The target is a pentatricopeptide repeat-containing protein from Sapindales, or possibly one domain of it. Its binding site spans several helices and the short loops beside them.

Target sequence: MSMVGDGFVVFSAILRRGFNLDVMTFTHLIKGLFTKGRPMEATRLLNKMIVFGCRPDVVTFATLIHGLCRSDNPIVALELHEHVVNGNSKYGVTCKPNIVWYGSIIDGLCKDGFTDKAKELFSKMKGNGCW

Starting binder, a 123-residue nanobody: QVQLQESGGGLVQAGGSLRLTCALSERTNYISTMGWFRQPPGKEREFVASLRWRRGTTHYTDSVKGRFTISRDNAENTLYLQMNSLKTEDTAVYYCAASERIRALREEDYDYWGQGTQVTVSS

Predicted complex (target, then binder):
Amino acid sequence: MSMVGDGFVVFSAILRRGFNLDVMTFTHLIKGLFTKGRPMEATRLLNKMIVFGCRPDVVTFATLIHGLCRSDNPIVALELHEHVVNGNSKYGVTCKPNIVWYGSIIDGLCKDGFTDKAKELFSKMKGNGCW
Amino acid sequence: QVQLQESGGGLVQAGGSLRLTCALSERTNYISTMGWFRQPPGKEREFVASLRWRRGTTHYTDSVKGRFTISRDNAENTLYLQMNSLKTEDTAVYYCAASERIRALREEDYDYWGQGTQVTVSS
Repeated sequence: MSMVGDGFVVFSAILRRGFNLDVMTFTHLIKGLFTKGRPMEATRLLNKMIVFGCRPDVVTFATLIHGLCRSDNPIVALELHEHVVNGNSKYGVTCKPNIVWYGSIIDGLCKDGFTDKAKELFSKMKGNGCW
Repeated sequence: QVQLQESGGGLVQAGGSLRLTCALSERTNYISTMGWFRQPPGKEREFVASLRWRRGTTHYTDSVKGRFTISRDNAENTLYLQMNSLKTEDTAVYYCAASERIRALREEDYDYWGQGTQVTVSS
């Protein structure tokens, strides 16, 4: 069976074969979609992960943030970041980002010309004591 | 979802130039690649050019290299195709297309399509 790159198709195929899915397996599938240049499918797989009762952890979110920033999607990464840190997330999970996490988003925003957003995020990073 | 609208097609003599425009209905965070395709009379639709929307990387099919330029206008949310030194074989319906994928060279890699604009090059 080939990796088709559609997170729903891959996810459905695993379930049809009776395999149990865990956080590590979902995170691996998410990484694979970024490698294939399909960042929005990787993001949609996160939603499927939650719907099926598998709770993302800090590694899952860091994987998404890194992948989105490297795939020209720093705004989507910023949106995800805000959901994760504010506790008002439909994902039901909060995480404390580290300096590498912030740096990835800030760098991506700058490269895409979103300088005001990058400055705002940098200020939030300093306010949270993350140097 | 984003909608795409082409304009700028028409009749032109060989050796002439045209500039095609593709207006995007909204700013989007989910589009990674924009492209132009064309369908010559009686033939299947074929790739012409692509642009990595935010980073500006371009690709061209060999038959248009040096003659066509794909570009964007950041302020107007608009994609362009400048076509110079036109040949009769460039006659086709030209389509604007958009993809969520960062490496989109094939028709099936594109998720959103315009209606097309006719370019006719007379000898």

All structures and binding outcomes here were computed, not measured. Numbering is sequential along each chain and follows no antibody scheme.

In the starting model, the binder's CDR1 loop lay against target Met40, Ile75 and Glu79. CDR2 faced the target's acidic Asp72 and Asp112, while CDR3 met target residues between Thr35 and Arg44, along with Ser71.

## Design 1: position 101

With arginine 101 to tyrosine, predicted binding went down sharply from the starting design. Binder Arg101 had rested against target Arg38 despite their like charges. Tyrosine removed that repulsion, yet the binder could no longer be placed reliably, so the contacts did not explain the loss.

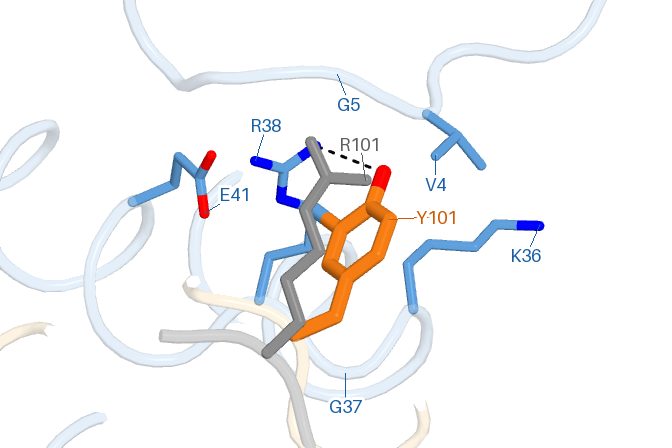
Arginine 101 to tyrosine near target Arg38 and Glu41, with the old side chain gray, the new one orange and target residues blue. Only one of the repeated predictions is pictured each time, with dashes for its possible hydrogen bonds; the text follows the consensus of the predictions, so the two can differ.

## Design 2: positions 52 and 54

Introduced into the starting binder, arginine 52 to lysine and arginine 54 to asparagine gave a predicted affinity that was severely compromised. Arg52 had formed a salt bridge with target Asp72, while Arg54 had hydrogen-bonded to that residue's backbone and touched target Asp112. No dependable pose emerged. Shorter reach and one less positive charge may have suited this acidic patch poorly.

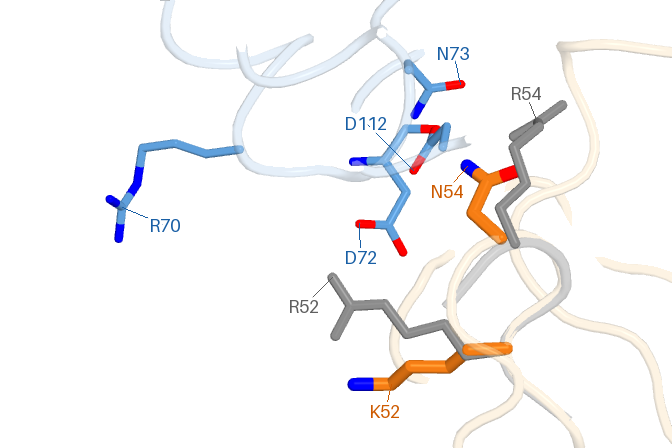
Arginine 52 to lysine and arginine 54 to asparagine, laid onto the earlier pose near target Asp72 and Asp112.

## Design 3: positions 55 and 102

The binder with arginine 55 to asparagine and isoleucine 102 to serine was expected to bind far less avidly than the start. Arg55 had formed salt bridges with target Asp72 and Asp112, and Ile102 had nestled against target Gly37 and Ser71. The small polar replacements gave up both charge and hydrophobic bulk. Either loss could have mattered, and the new binding geometry was uncertain.

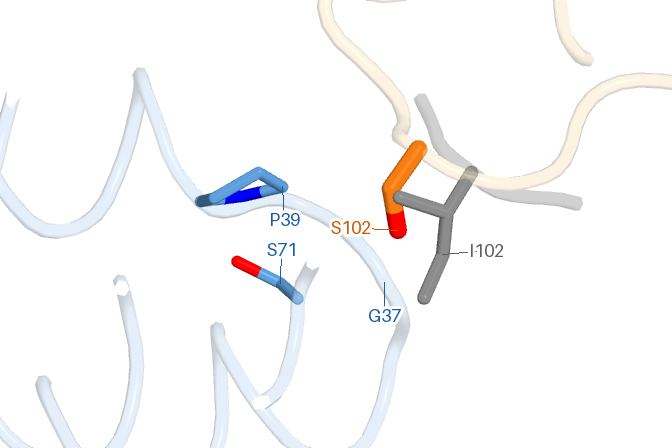
Isoleucine 102 to serine beside target Gly37, Pro39 and Ser71.

## Design 4: positions 54 and 100

Arginine 54 to lysine with glutamate 100 to serine yielded a binder predicted to grip far less firmly than the start. Glu100 had lain against target Met40 and paired with target Arg44, a salt bridge that serine cannot make. Lysine kept the charge at 54, but with two swaps and no trustworthy pose, this design alone could not assign the cause.

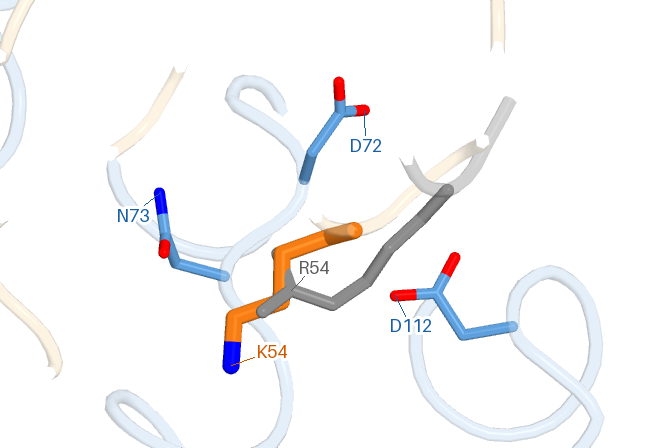
Arginine 54 to lysine near target Asp72, Asn73 and Asp112.

## Design 5: position 29

Once asparagine 29 to histidine was made, the modelled interaction was strengthened. Asn29 had touched target Ile75 and hydrogen-bonded to target Glu79, whereas His29 kept only the Ile75 contact in this model. Its ring may have covered that hydrophobic side chain better. This became the best design so far.

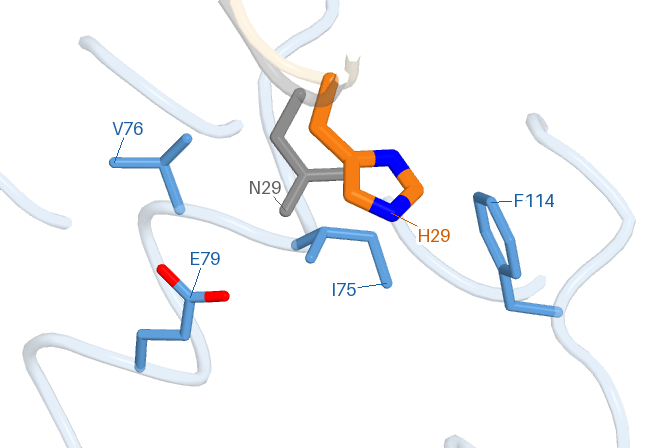
Asparagine 29 to histidine near target Ile75, Val76 and Glu79.

## Design 6: position 54

With arginine 54 to lysine alone, predicted binding stayed about level with the best design so far. Lysine preserved the hydrogen bond to the backbone of target Asp72, added packing there and formed a salt bridge with target Asp112. These brought no clear benefit, and Arg54 was retained. This tolerance suggested that losing Glu100 had been the main problem in design 4.

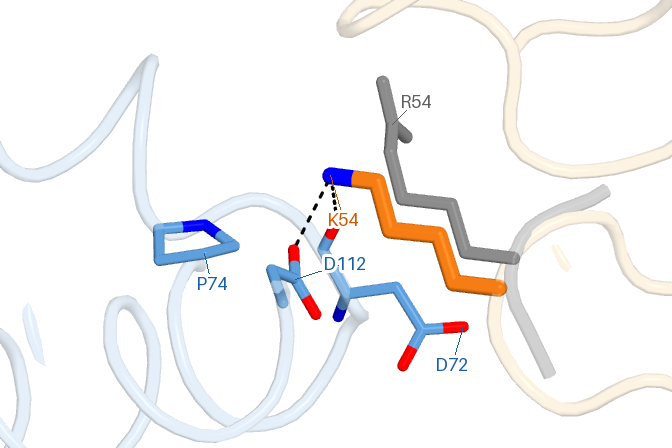
Arginine 54 to lysine beside target Asp72, Pro74 and Asp112.

## Design 7: positions 30 and 32

Introduced together, tyrosine 30 to phenylalanine and serine 32 to threonine gave an improved predicted affinity. Phe30 sat against target Met40 as tyrosine had, and Thr32, like serine, only grazed the target loop around Ser71 and Asn73. Binder Arg54 gained packing against target Asp72. A less polar ring may have suited methionine, or threonine may have steadied CDR1. Both swaps were carried forward.

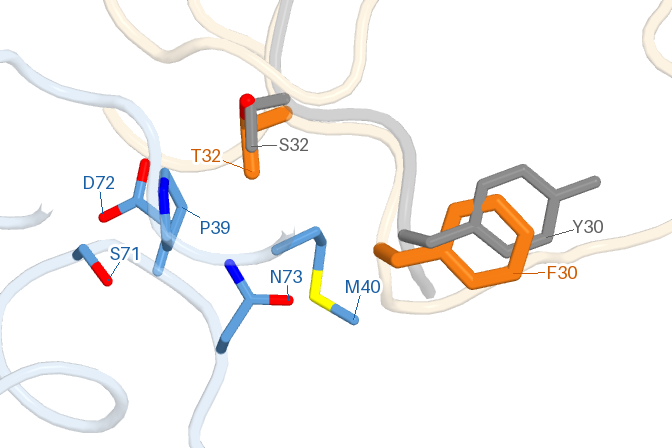
Tyrosine 30 to phenylalanine and serine 32 to threonine near target Met40, Ser71, Asp72 and Asn73.

## Design 8: positions 52 and 55

The binder with arginine 52 to glycine and arginine 55 to leucine was expected to bind far less avidly than the best design so far. Both arginines had paired with target Asp72, and Arg55 also with target Asp112. Neither replacement can complement a carboxylate, which plausibly explained why no convincing complex was found.

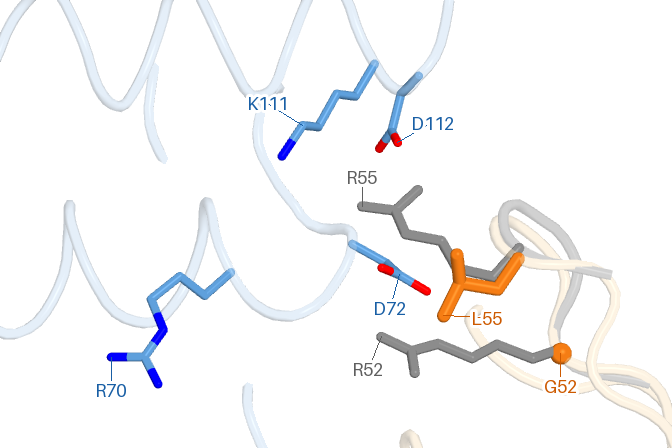
Arginine 52 to glycine and arginine 55 to leucine, laid onto the earlier pose near target Asp72 and Asp112.

## Design 9: positions 30 and 55

Phenylalanine 30 to histidine with arginine 55 to valine yielded a binder predicted to grip far less firmly. His30 still met target Met40, but Val55 made no lasting contact where arginine had bridged both target aspartates. The lost salt bridges were the likelier cause, although the more polar ring at 30 may have contributed.

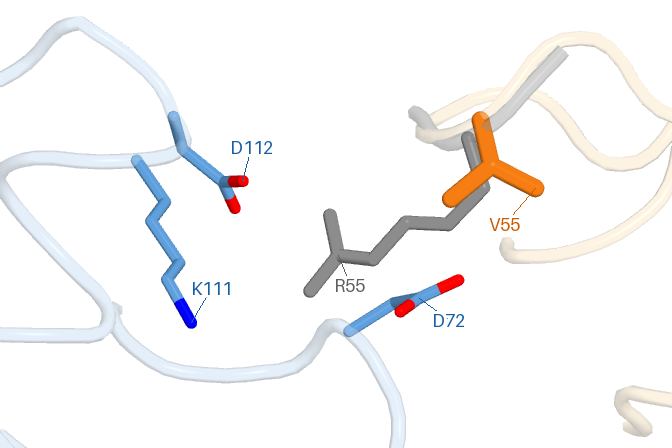
Arginine 55 to valine near target Asp72, Lys111 and Asp112.

## Design 10: position 102

Once isoleucine 102 to leucine was made, the computed interaction was strengthened. Leucine kept the backbone-to-backbone hydrogen bond with target Gly37 and the packing against Gly37 and Ser71, and it also reached target Asp72. Moving the branch farther from the backbone apparently fitted this surface better. Leu102 joined the best design so far.

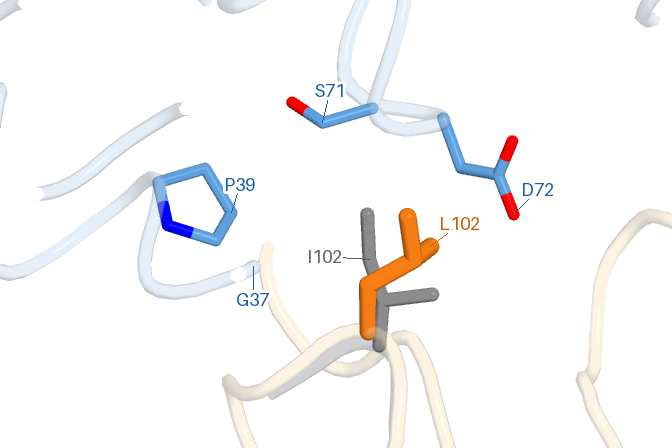
Isoleucine 102 to leucine among target Gly37, Pro39, Ser71 and Asp72.

## Design 11: positions 30 and 103

With phenylalanine 30 to tyrosine and arginine 103 to leucine, predicted binding went down. The ring at 30 stayed on target Met40. Arg103 had hydrogen-bonded to the backbone of target Thr35, whereas leucine, whose side chain has no donor, found no stable partner. That lost bond or the restored hydroxyl at 30 could have been responsible, and neither swap was kept.

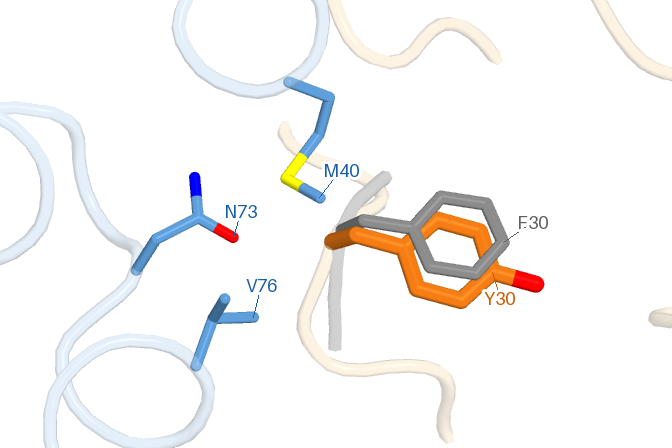
Phenylalanine 30 to tyrosine near target Met40, Asn73 and Val76.

## Design 12: positions 33 and 53

Introduced as a pair, threonine 33 to isoleucine and tryptophan 53 to arginine improved the predicted affinity. Neither position touched the target consistently before or after, and binder Arg101 lost a salt bridge that it had made with target Glu41 in the preceding best. The contacts therefore did not explain the gain. Both swaps were carried forward.

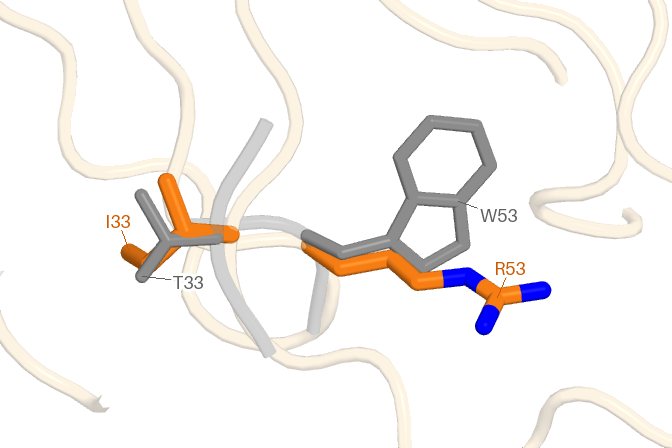
Threonine 33 to isoleucine and tryptophan 53 to arginine, with no target residue close enough to be drawn.

## Design 13: position 102

The binder with leucine 102 to valine was expected to bind less avidly than the best design so far. Valine held on to target Gly37 and Ser71 but traded target Asp72 for Pro39. Binder Thr32 picked up contact with Asp72, while Arg54 lost a salt bridge it had by then formed with target Asp112. Valine was probably too short for this spot, and leucine stayed.

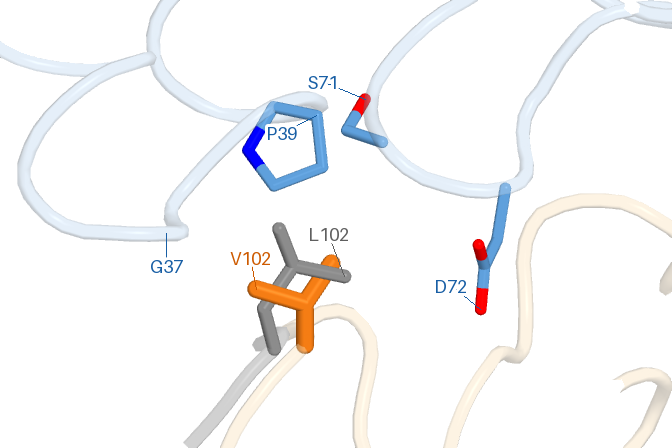
Leucine 102 to valine among target Gly37, Pro39, Ser71 and Asp72.

## Design 14: positions 30 and 55

Phenylalanine 30 to tyrosine with arginine 55 to serine yielded a binder with a far weaker predicted grip. Tyr30 remained against target Met40, but Ser55 replaced none of arginine's contacts, and binder Leu102 lost touch with target Asp72. Binder Arg54 gained a salt bridge to Asp72, which apparently could not make up for the two lost at 55.

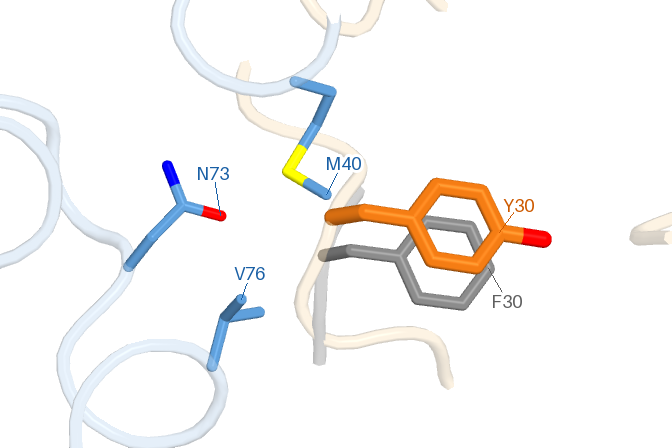
Phenylalanine 30 to tyrosine beside target Met40, Asn73 and Val76.

## Design 15: positions 32 and 100

Once threonine 32 to asparagine and glutamate 100 to aspartate were made, the modelled interaction was undermined. Asn32 gained a hydrogen bond to target Asn73, and Asp100 kept glutamate's contacts with target Met40 and Arg44. However, binder Arg55 lost its salt bridge to target Asp112, and Leu102 exchanged target Asp72 for Pro39. Either swap may have shifted the binder away from the acidic patch, and neither was kept.

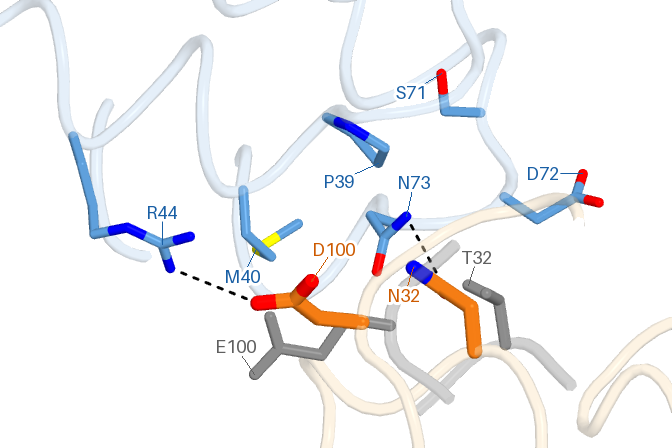
Threonine 32 to asparagine and glutamate 100 to aspartate near target Met40, Arg44 and Asn73.

## What the target wants

Design 12 was the best overall, with predicted binding far better than the start and a confidently modelled interface. Its swaps left it with His29, Phe30, Thr32, Ile33, Arg53 and Leu102.

Final sequence: QVQLQESGGGLVQAGGSLRLTCALSERTHFITIMGWFRQPPGKEREFVASLRRRRGTTHYTDSVKGRFTISRDNAENTLYLQMNSLKTEDTAVYYCAASERLRALREEDYDYWGQGTQVTVSS

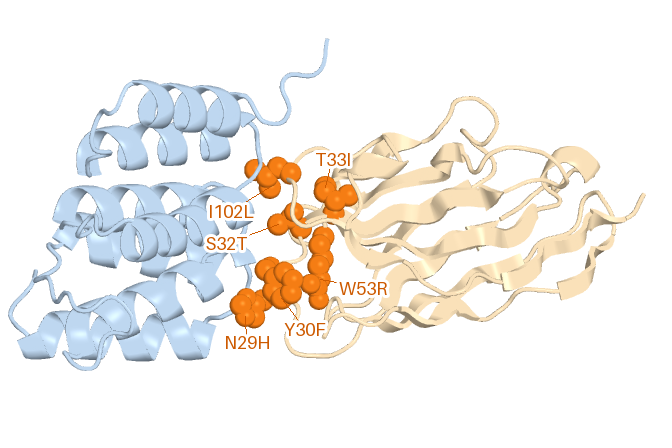
The final complex, with the target pale blue, the binder pale orange and side chains that differ from the start as orange spheres.

The predictions favored positive charge at binder positions 52, 54 and 55, facing target Asp72 and Asp112. Lysine was tolerated at 54. Every design that replaced Arg52 or Arg55 fared far worse, though each carried two swaps.

In CDR3, they favored glutamate at 100 opposite target Arg44, and leucine over isoleucine or valine at 102, spanning target Gly37, Ser71 and Asp72. Arginine was preferred to tyrosine at 101 despite the nearby target Arg38, and Arg103 supplied hydrogen bonds to the backbone of target Thr35 and Lys36.

In CDR1, they favored histidine at 29 against target Ile75, where it also hydrogen-bonded to Glu79 in the final model, and phenylalanine at 30 against target Met40. Phe30 with Thr32, and Ile33 with Arg53, were supported only as pairs.

On these predictions, the swaps to avoid are those that strip charge from the contacting CDR2 arginines, shorten the side chains at 100 or 102, or put neutral residues at 101 or 103.